# Fitting a Minibinder to a Phage Head-Tail Adaptor

A tryptophan on a β-strand, with arginines for neighbours, marks our site on the target, a phage head-tail adaptor from Alphaproteobacteria. Facing it is a helical minibinder of 90 residues.

Target sequence: MKAPVRVGDLRHRVIIESAVRTSDGAGGSTTEWNTVAEVWAAIWSRTADESFTLDRVAGTASHDIWIRHRSDVTPAMRFRCGARIFDILGAIDVEDRNAWLKCPCAERDL

Starting binder: SREELRRELEEIYELFAEALKEAGIDIDTPSFLAIFVEFLQHELEKGDYSAEILREVLEEARKDPAFRSPEMQEYLARFEKFLKKLEASQ

Predicted complex (target, then binder):
């Protein structure tokens, strides 16, 4: 099935960030968020019906975020849109076409 | 060849990127022209040009007010010429 998203739907500028743990030299660590890329994205809210169709989404995804396909997005990453943070729960290449990436996300509460 | 197609798409991208710069469009404000230019840059980075997606984007651009000027129409005509070449090769 063809992805429902179009290029003109990519209206939000988001930052793809990855977590890097840095040792403090004393047995502890800190987490830093590094910019991987800044891209246009479509941020689509999930309906109640859509929330029930994902079989395993710990924390239940609140949004599907769509971007152009790329191979470096993983569930350890997040999207940042201004003050909004979206934890990436998956990265799905729709129909394995290398065209679109569907990212179920959980938006972090205030 | 793939190298020739890449070069042709890059030239088209540069025309639109210069037009975006000349328009003075605020990069923080979404506009179809800004999204379109980054889409072309992304396609150049991927290198696996899908004629179907490019055709869809061309048709969206033809409907967008930012592309109505004679200059932008000329650039879209060049994009369509490239796209027809790509479609013939796929």
């Amino acid at each position: 099935m063809k992805a429902p998203v179009r290029v003109g739907d990519l209206r939000h500028r988001v930052i793809i960030e990855s977590a890097v743990r840095t040792s403090d030299g004393a047995g502890g660590s800190t987490t830093e968020w590094n910019t991987v890329a800044e891209v246009w994205a479509a941020i689509w809210s999930r309906t109640a019906d859509e929330s029930f169709t994902l079989d395993r989404v710990a924390g239940t995804a609140s949004h599907d975020i769509w971007i152009r396909h790329r191979s470096d997005v993983t569930p350890a990453m997040r999207f940042r849109c201004g003050a909004r943070i979206f934890d990436i729960l998956g990265a799905i290449d729709v129909e394995d076409r290398n065209a679109w990436l569907k990212c179920p996300c959980a938006e972090r509460d205030l | 060849s793939r190298e020739e197609l890449r070069r042709e798409l890059e030239e088209i991208y540069e025309l639109f990127a210069e037009a975006l710069k000349e328009a003075g469009i605020d990069i923080d404000t979404p506009s179809f022209l800004a999204i379109f230019v980054e889409f072309l840059q992304h396609e150049l980075e991927k290198g696996d040009y899908s004629a179907e997606i490019l055709r869809e984007v061309l048709e969206e651009a033809r409907k967008d007010p930012a592309f109505r000027s004679p200059e932008m129409q000329e650039y879209l005509a060049r994009f369509e010429k490239f796209l027809k070449k790509l479609e013939a090769s796929q």

Nothing here is measured experimentally; all structures and binding effects are computational predictions.

At the start, the binder's helix 2 lies against target Trp40, Val7 and Arg68, while helix 3 offers acidic side chains to target Lys2 and Arg97. Each variant carries two binder substitutions and is compared with the parent, the best design so far.

## 1. Ile35→Leu + His42→Leu

Problem: Should this variant bind the target worse than the starting design?

Solution: Yes, it is predicted to bind worse. In the parent's helix 2, Ile35 nestles among target Val7, Leu10, Arg11 and Trp40, and binder His42 hydrogen-bonds to the backbone of target His69. The variant cannot be placed reliably, but leucine's different branching and lack of a polar group may both matter.

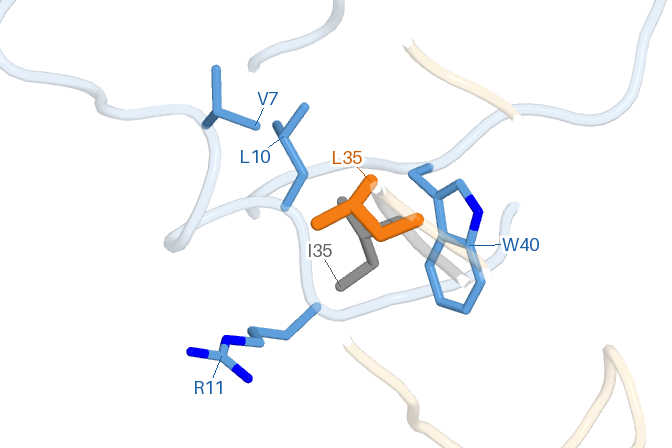
Ile35→Leu, with the old side chain gray, the new one orange, and target Val7, Leu10, Arg11 and Trp40 blue. The close-ups each come from a single predicted structure, whose polar contacts are dashed; some don't hold up in repeat predictions, and the text doesn't count them.

## 2. Ala34→Met + Glu38→Ile

Problem: How do these helix 2 substitutions affect recognition of the target?

Solution: Predicted recognition suffers. Binder Ala34 only grazes target Trp40, but binder Glu38 rests on that ring, hydrogen-bonds to the residue and forms a salt bridge with target Arg13. Isoleucine's side chain can supply neither polar interaction, a plausible cost, though the variant's position is uncertain.

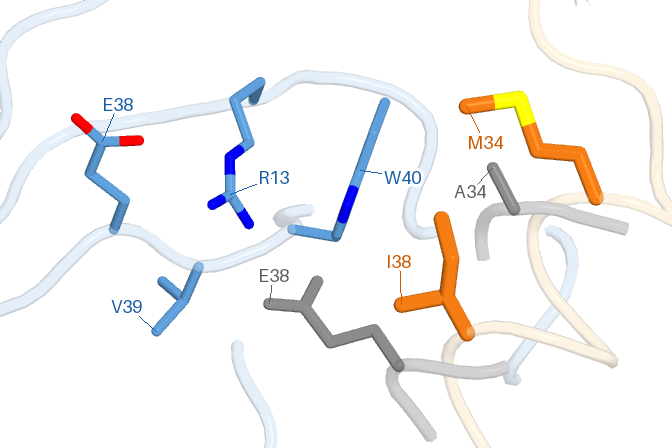
Ala34→Met + Glu38→Ile beside target Arg13, Val39 and Trp40.

## 3. Ile27→Pro + Ser50→Asp

Problem: How does this variant compare with the parent in affinity?

Solution: It is predicted to outperform the parent by far, and becomes the new parent. Loop residue Ser50 has no lasting partner, whereas Asp50 forms a salt bridge with target Arg97. That pairing is the likeliest explanation, although Pro27, which like isoleucine only brushes target Trp40, may help by stiffening its own loop.

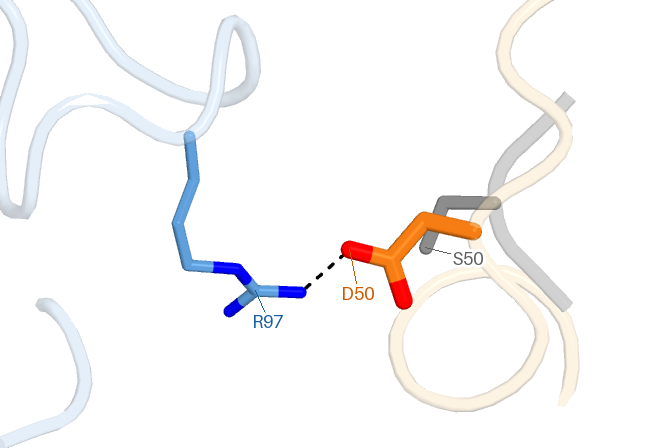
Ser50→Asp beside target Arg97.

## 4. Pro30→Asp + Phe32→Asp

Problem: Should we expect weaker binding than the parent's?

Solution: Yes, much weaker in the prediction. Binder Pro30 leans on target Arg11 and Trp40, and binder Phe32 covers target Gly8. Both aspartates pair with target Arg11 instead, while binder Ile35 loses target Val7 and Leu10. The new salt bridges apparently cannot repay the lost packing.

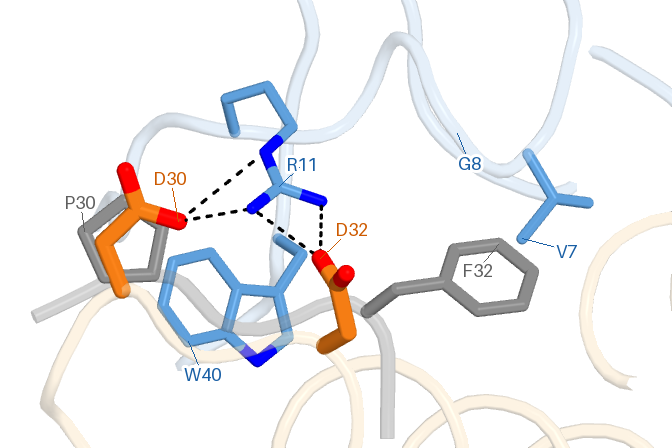
Pro30→Asp + Phe32→Asp beside target Gly8, Arg11 and Trp40.

## 5. Glu52→Asp + Ile53→Tyr

Problem: What happens to recognition with these helix 3 substitutions?

Solution: Modelled recognition suffers badly. The shorter Asp52 loses glutamate's salt bridge to target Lys2. Tyr53 keeps isoleucine's contact with target Ala99 and also reaches target Glu95, Arg97 and Trp100. Either the lost charge pair or the ring's bulk may outweigh those additions.

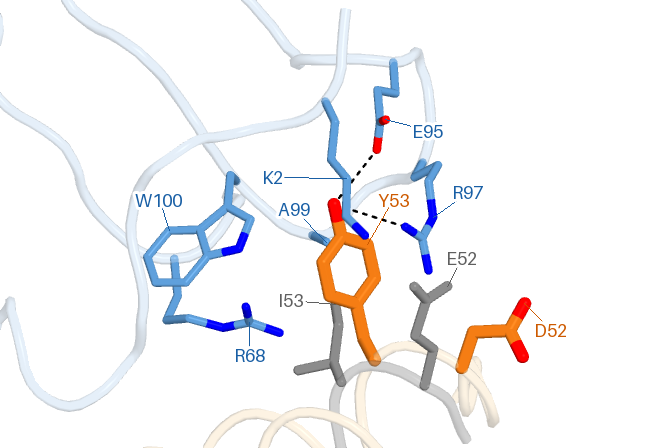
Glu52→Asp + Ile53→Tyr among target Lys2, Glu95, Arg97, Ala99 and Trp100.

## 6. Asp50→Thr + Glu56→Gln

Problem: Where does this variant's affinity stand against the parent's?

Solution: It is predicted to fall short. Thr50 gives up the salt bridge to target Arg97, and Gln56, on helix 3, trades one with target Lys2 for a hydrogen bond to the backbone of target Val5. Removing two negative charges probably lessens attraction to this basic surface.

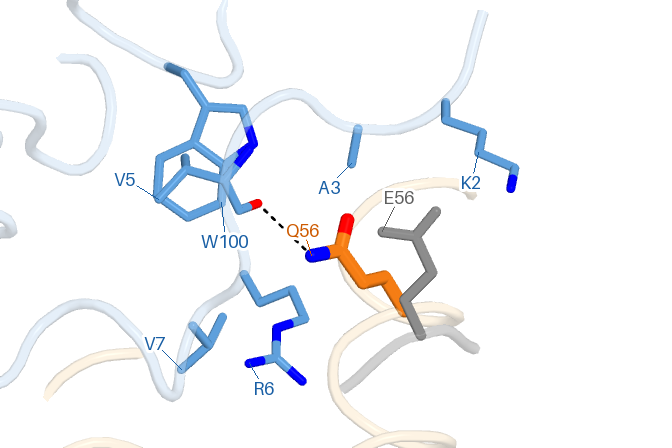
Glu56→Gln near target Lys2, Val5, Arg6 and Val7.

## 7. His42→Trp + Glu56→Val

Problem: Should this pair bind less well than the parent?

Solution: Yes, computed binding is far worse. Trp42 preserves histidine's contacts with target Arg68 and His69 and adds target Arg70. Val56 touches target Arg6 but cannot pair with target Lys2, and binder Lys46 now sits near the likewise positive target Arg68. The penalty may therefore be electrostatic.

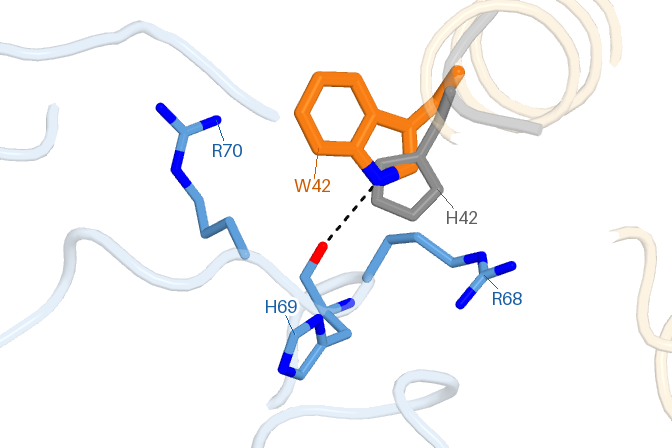
His42→Trp beside target Arg68, His69 and Arg70.

## 8. Asp50→Gln + Glu52→Gln

Problem: What do two glutamines do to recognition?

Solution: Predicted recognition looks essentially the same, and the parent stays. Salt bridges to target Arg97 and Lys2 disappear, but Gln50 hydrogen-bonds to the backbone of target Arg97 and Asn98, and binder Gln52 bonds to that same arginine. Well-placed neutral bonds seem able to replace charge pairs here.

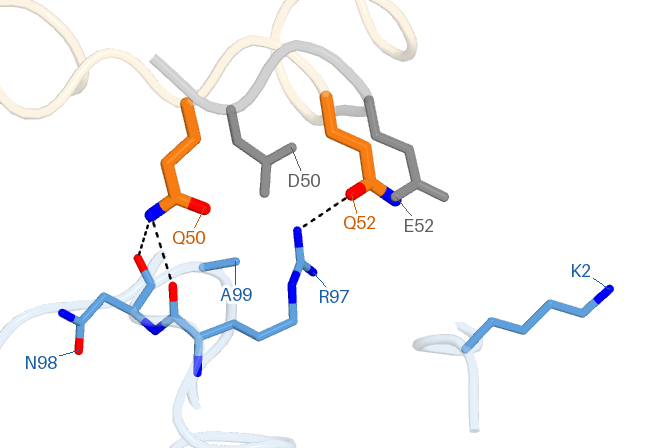
Asp50→Gln + Glu52→Gln near target Lys2, Arg97 and Asn98.

## 9. Glu38→Tyr + Phe39→Met

Problem: How does affinity compare after these helix 2 substitutions?

Solution: The variant outperforms the parent in predicted affinity and is carried forward. Tyr38 lies against target Val39 and Trp40, leaving glutamate's former partner, target Arg13, to binder Asp28. Met39 keeps phenylalanine's contact with target Arg68 but not with target Val7. The gain may come from adding aromatic packing while Arg13 stays paired.

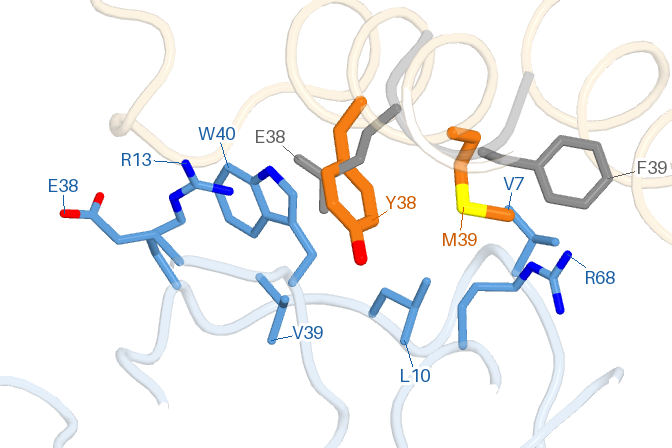
Glu38→Tyr + Phe39→Met among target Val7, Arg13, Val39, Trp40 and Arg68.

## 10. Asp48→Thr + Ile53→Ala

Problem: Is this variant expected to bind worse than the parent?

Solution: Yes, it is expected to bind far worse, and no dependable bound arrangement emerges. In the parent, loop residue Asp48 scarcely meets target Asn98, whereas Ile53 fits against target Arg68, Ala99 and Trp100. Alanine probably leaves that space underfilled.

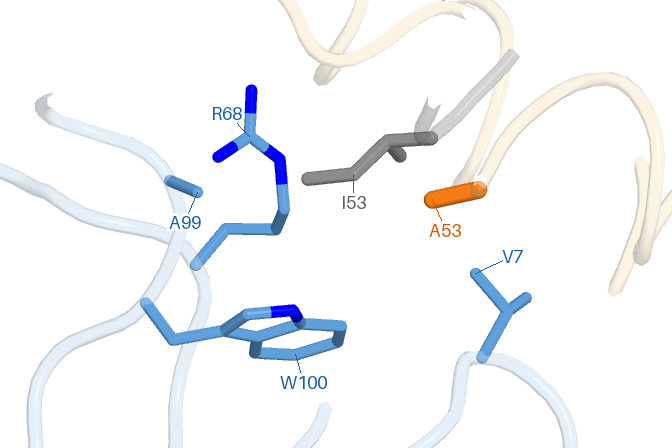
Ile53→Ala, laid onto the parent's pose, near target Arg68, Ala99 and Trp100.

## 11. Ala23→Glu + Asp50→Glu

Problem: How does recognition respond to two glutamates?

Solution: It suffers in the prediction. Position 23, on helix 1, has no regular target partner before or after, and Glu50 retains the salt bridge to target Arg97. Binder Lys46 loses a hydrogen bond to target His69, but the contacts offer no clear explanation.

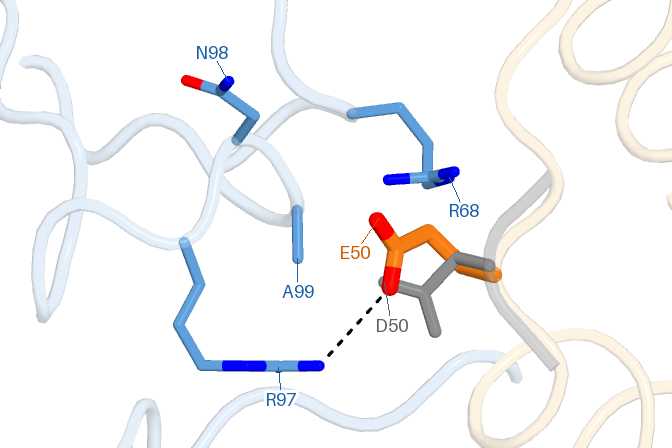
Asp50→Glu near target Arg97, Asn98 and Ala99.

## 12. Phe32→Tyr + Glu60→Leu

Problem: How does this variant's affinity compare with the parent's?

Solution: Its computed affinity falls short. Binder Phe32 rests on target Val7, while Tyr32 finds no stable contact. On helix 3, Leu60 meets target Val7 where glutamate meets target Gly8. Perhaps the tyrosine hydroxyl suits this nonpolar patch poorly, though either substitution could be responsible.

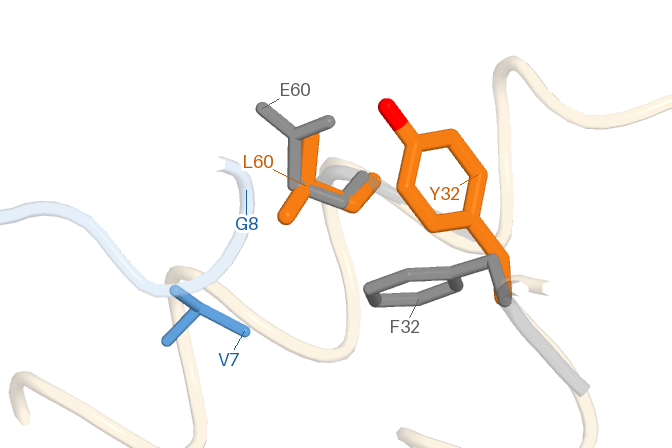
Phe32→Tyr + Glu60→Leu beside target Val7 and Gly8.

## 13. Phe32→Val + Glu56→Met

Problem: Should these substitutions weaken binding?

Solution: Yes, predicted binding is far weaker. Val32 appears too short to reach target Val7. Met56 still lies along target Arg6 and Val7, but without glutamate's salt bridge to the first or backbone hydrogen bond to the second. Hydrogen bonds to target His69 also vanish, suggesting wider disruption.

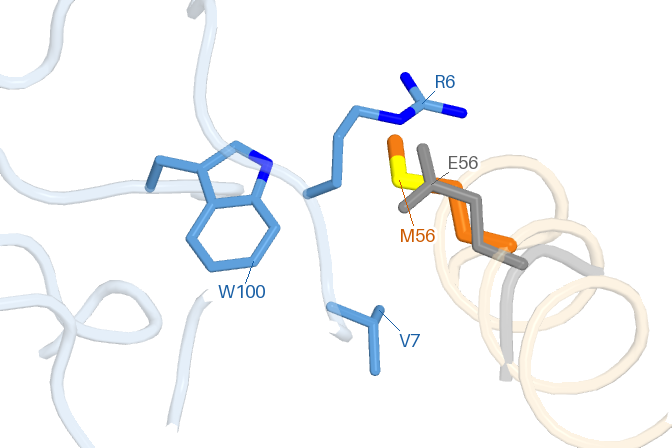
Glu56→Met beside target Arg6, Val7 and Trp100.

## 14. Asp28→Gly + Tyr38→Asp

Problem: What effect does this pair have on recognition?

Solution: Modelled recognition suffers. Gly28 surrenders the loop's salt bridge to target Arg13, and binder Asp38 takes it over, still touching target Trp40 but losing target Val39. With the charge pair merely relocated, reduced packing or a looser loop may explain the decline.

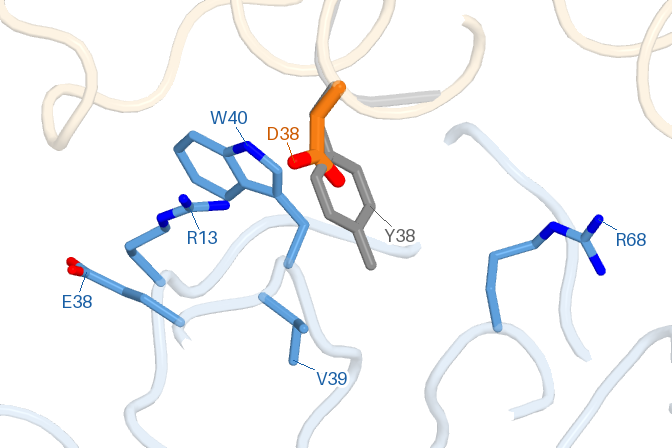
Tyr38→Asp beside target Arg13, Val39 and Trp40.

## 15. Tyr38→Arg + Ile53→Ala

Problem: Where would you place this variant's affinity relative to the parent's?

Solution: It is predicted to fall far short, with no trustworthy placement on the target. Arginine would replace the ring lying on target Val39 and Trp40 with a positive charge near target Arg13. Ile53→Ala appears in a second large loss, which casts suspicion on it without isolating it.

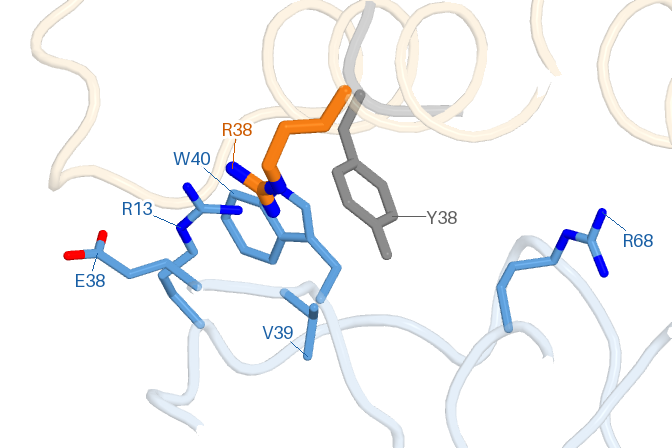
Tyr38→Arg, laid onto the parent's pose, near target Arg13, Val39 and Trp40.

## 16. Asp50→Asn + Glu52→Lys

Problem: Should this variant hold the target less tightly than the parent does?

Solution: Yes, far less tightly by prediction, and its bound position is unresolved. Both parent acids pair with target Arg97. Neutralising one and reversing the other plausibly turns attraction into repulsion.

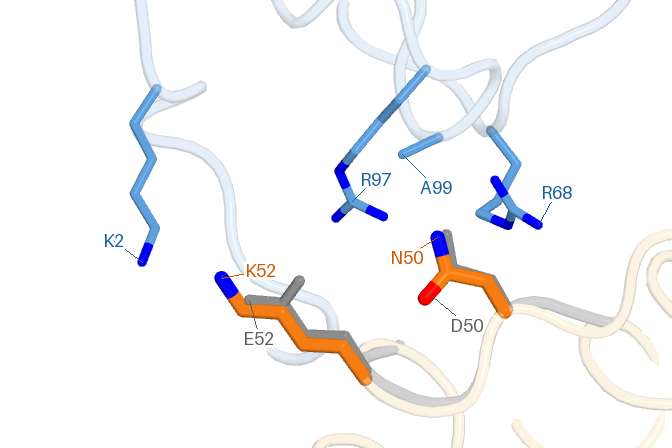
Asp50→Asn + Glu52→Lys, laid onto the parent's pose, near target Lys2 and Arg97.

## 17. Ile35→Tyr + Glu43→Gln

Problem: How is recognition affected by this pair on helix 2?

Solution: Predicted recognition suffers greatly, and no convincing complex emerges. In the parent, Ile35 sits against target Leu10 and Trp40, and Glu43 forms a salt bridge with target Arg68. Tyrosine may overcrowd the first spot, while glutamine removes the charge from the second.

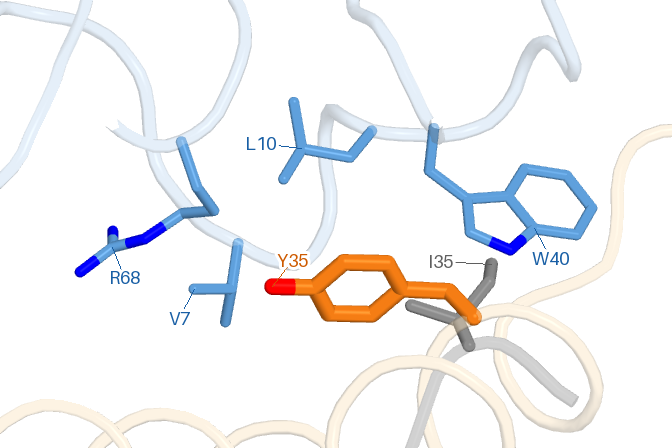
Ile35→Tyr among target Val7, Leu10, Trp40 and Arg68.

## 18. Tyr38→Glu + Ile53→Leu

Problem: How do variant and parent compare in affinity?

Solution: The variant falls far short in computed affinity. Binder Glu38 reclaims target Arg13 from binder Asp28 but loses target Val39. Leu53 keeps target Arg68 and Trp100 yet misses target Ala99. Both give up packing, so side-chain shape may matter at both positions.

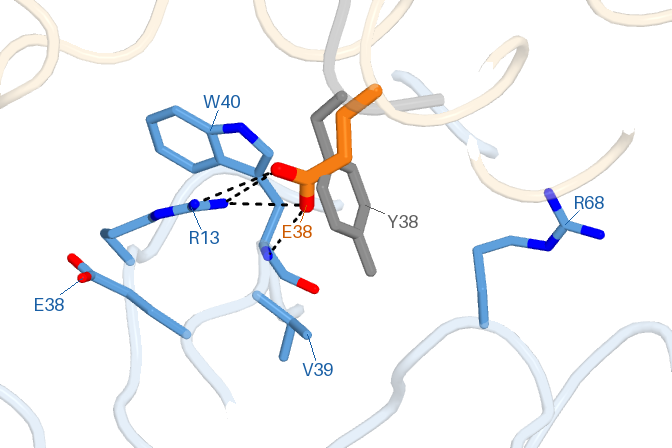
Tyr38→Glu beside target Arg13, Val39 and Trp40.

## 19. Pro30→Tyr + His42→Tyr

Problem: Should two tyrosines make binding worse than the parent's?

Solution: No, the variant is predicted to bind better and is kept. Tyr30 leans on target Arg11 where proline touches target Trp40. Tyr42 retains the contact with target Arg68 and the backbone hydrogen bond to target His69, and now packs against that histidine too. The new packing may outweigh binder Lys46 losing its bond to target His69 and approaching target Arg68.

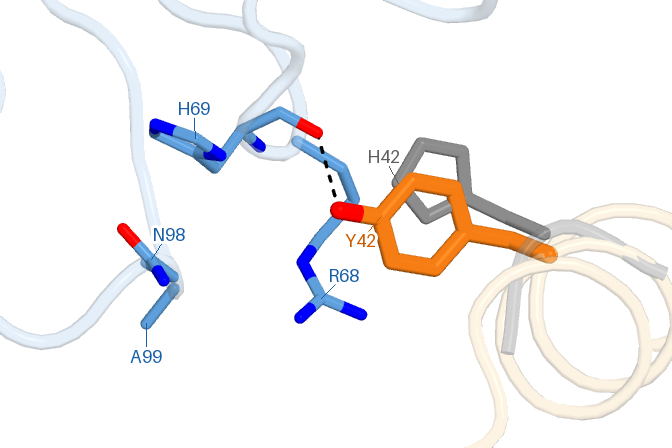
His42→Tyr beside target Arg68, His69 and Asn98.

## What this target wants

Variant 19 is the best design overall, with far better predicted binding than the start. It carries Ile27→Pro + Pro30→Tyr + Glu38→Tyr + Phe39→Met + His42→Tyr + Ser50→Asp.

Final binder: SREELRRELEEIYELFAEALKEAGIDPDTYSFLAIFVYMLQYELEKGDYDAEILREVLEEARKDPAFRSPEMQEYLARFEKFLKKLEASQ

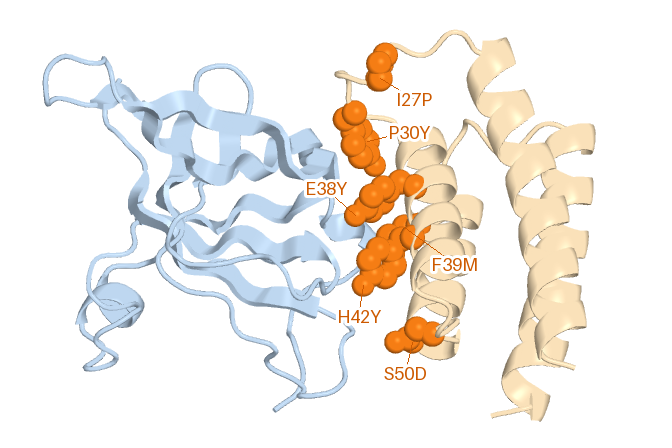
The final complex, with the target pale blue, the binder pale orange and side chains that differ from the start as orange spheres.

Because substitutions come in pairs, preferences at single positions are inferences. The predictions favor a closely fitted nonpolar centre: binder Ile35 against target Leu10 and Trp40, binder Ile53 against target Arg68, Ala99 and Trp100, and binder Phe32 on target Val7. Around it they favor tyrosines at binder positions 30, 38 and 42, meeting target Arg11, Trp40 and His69 respectively, with binder Met39 on target Arg68.

For the target's basic residues, the predictions favor acids: binder Asp28 near target Arg13, binder Glu43 at target Arg68, binder Asp50 and Glu52 by target Arg97 and Lys2, and binder Glu56 along the target's N-terminal segment. Glutamines at 50 and 52 together are tolerated. The predictions argue against reshaping either isoleucine, replacing Phe32, removing the charge at 56, putting positive charge at 38 or 52, or giving up packing to gain a salt bridge.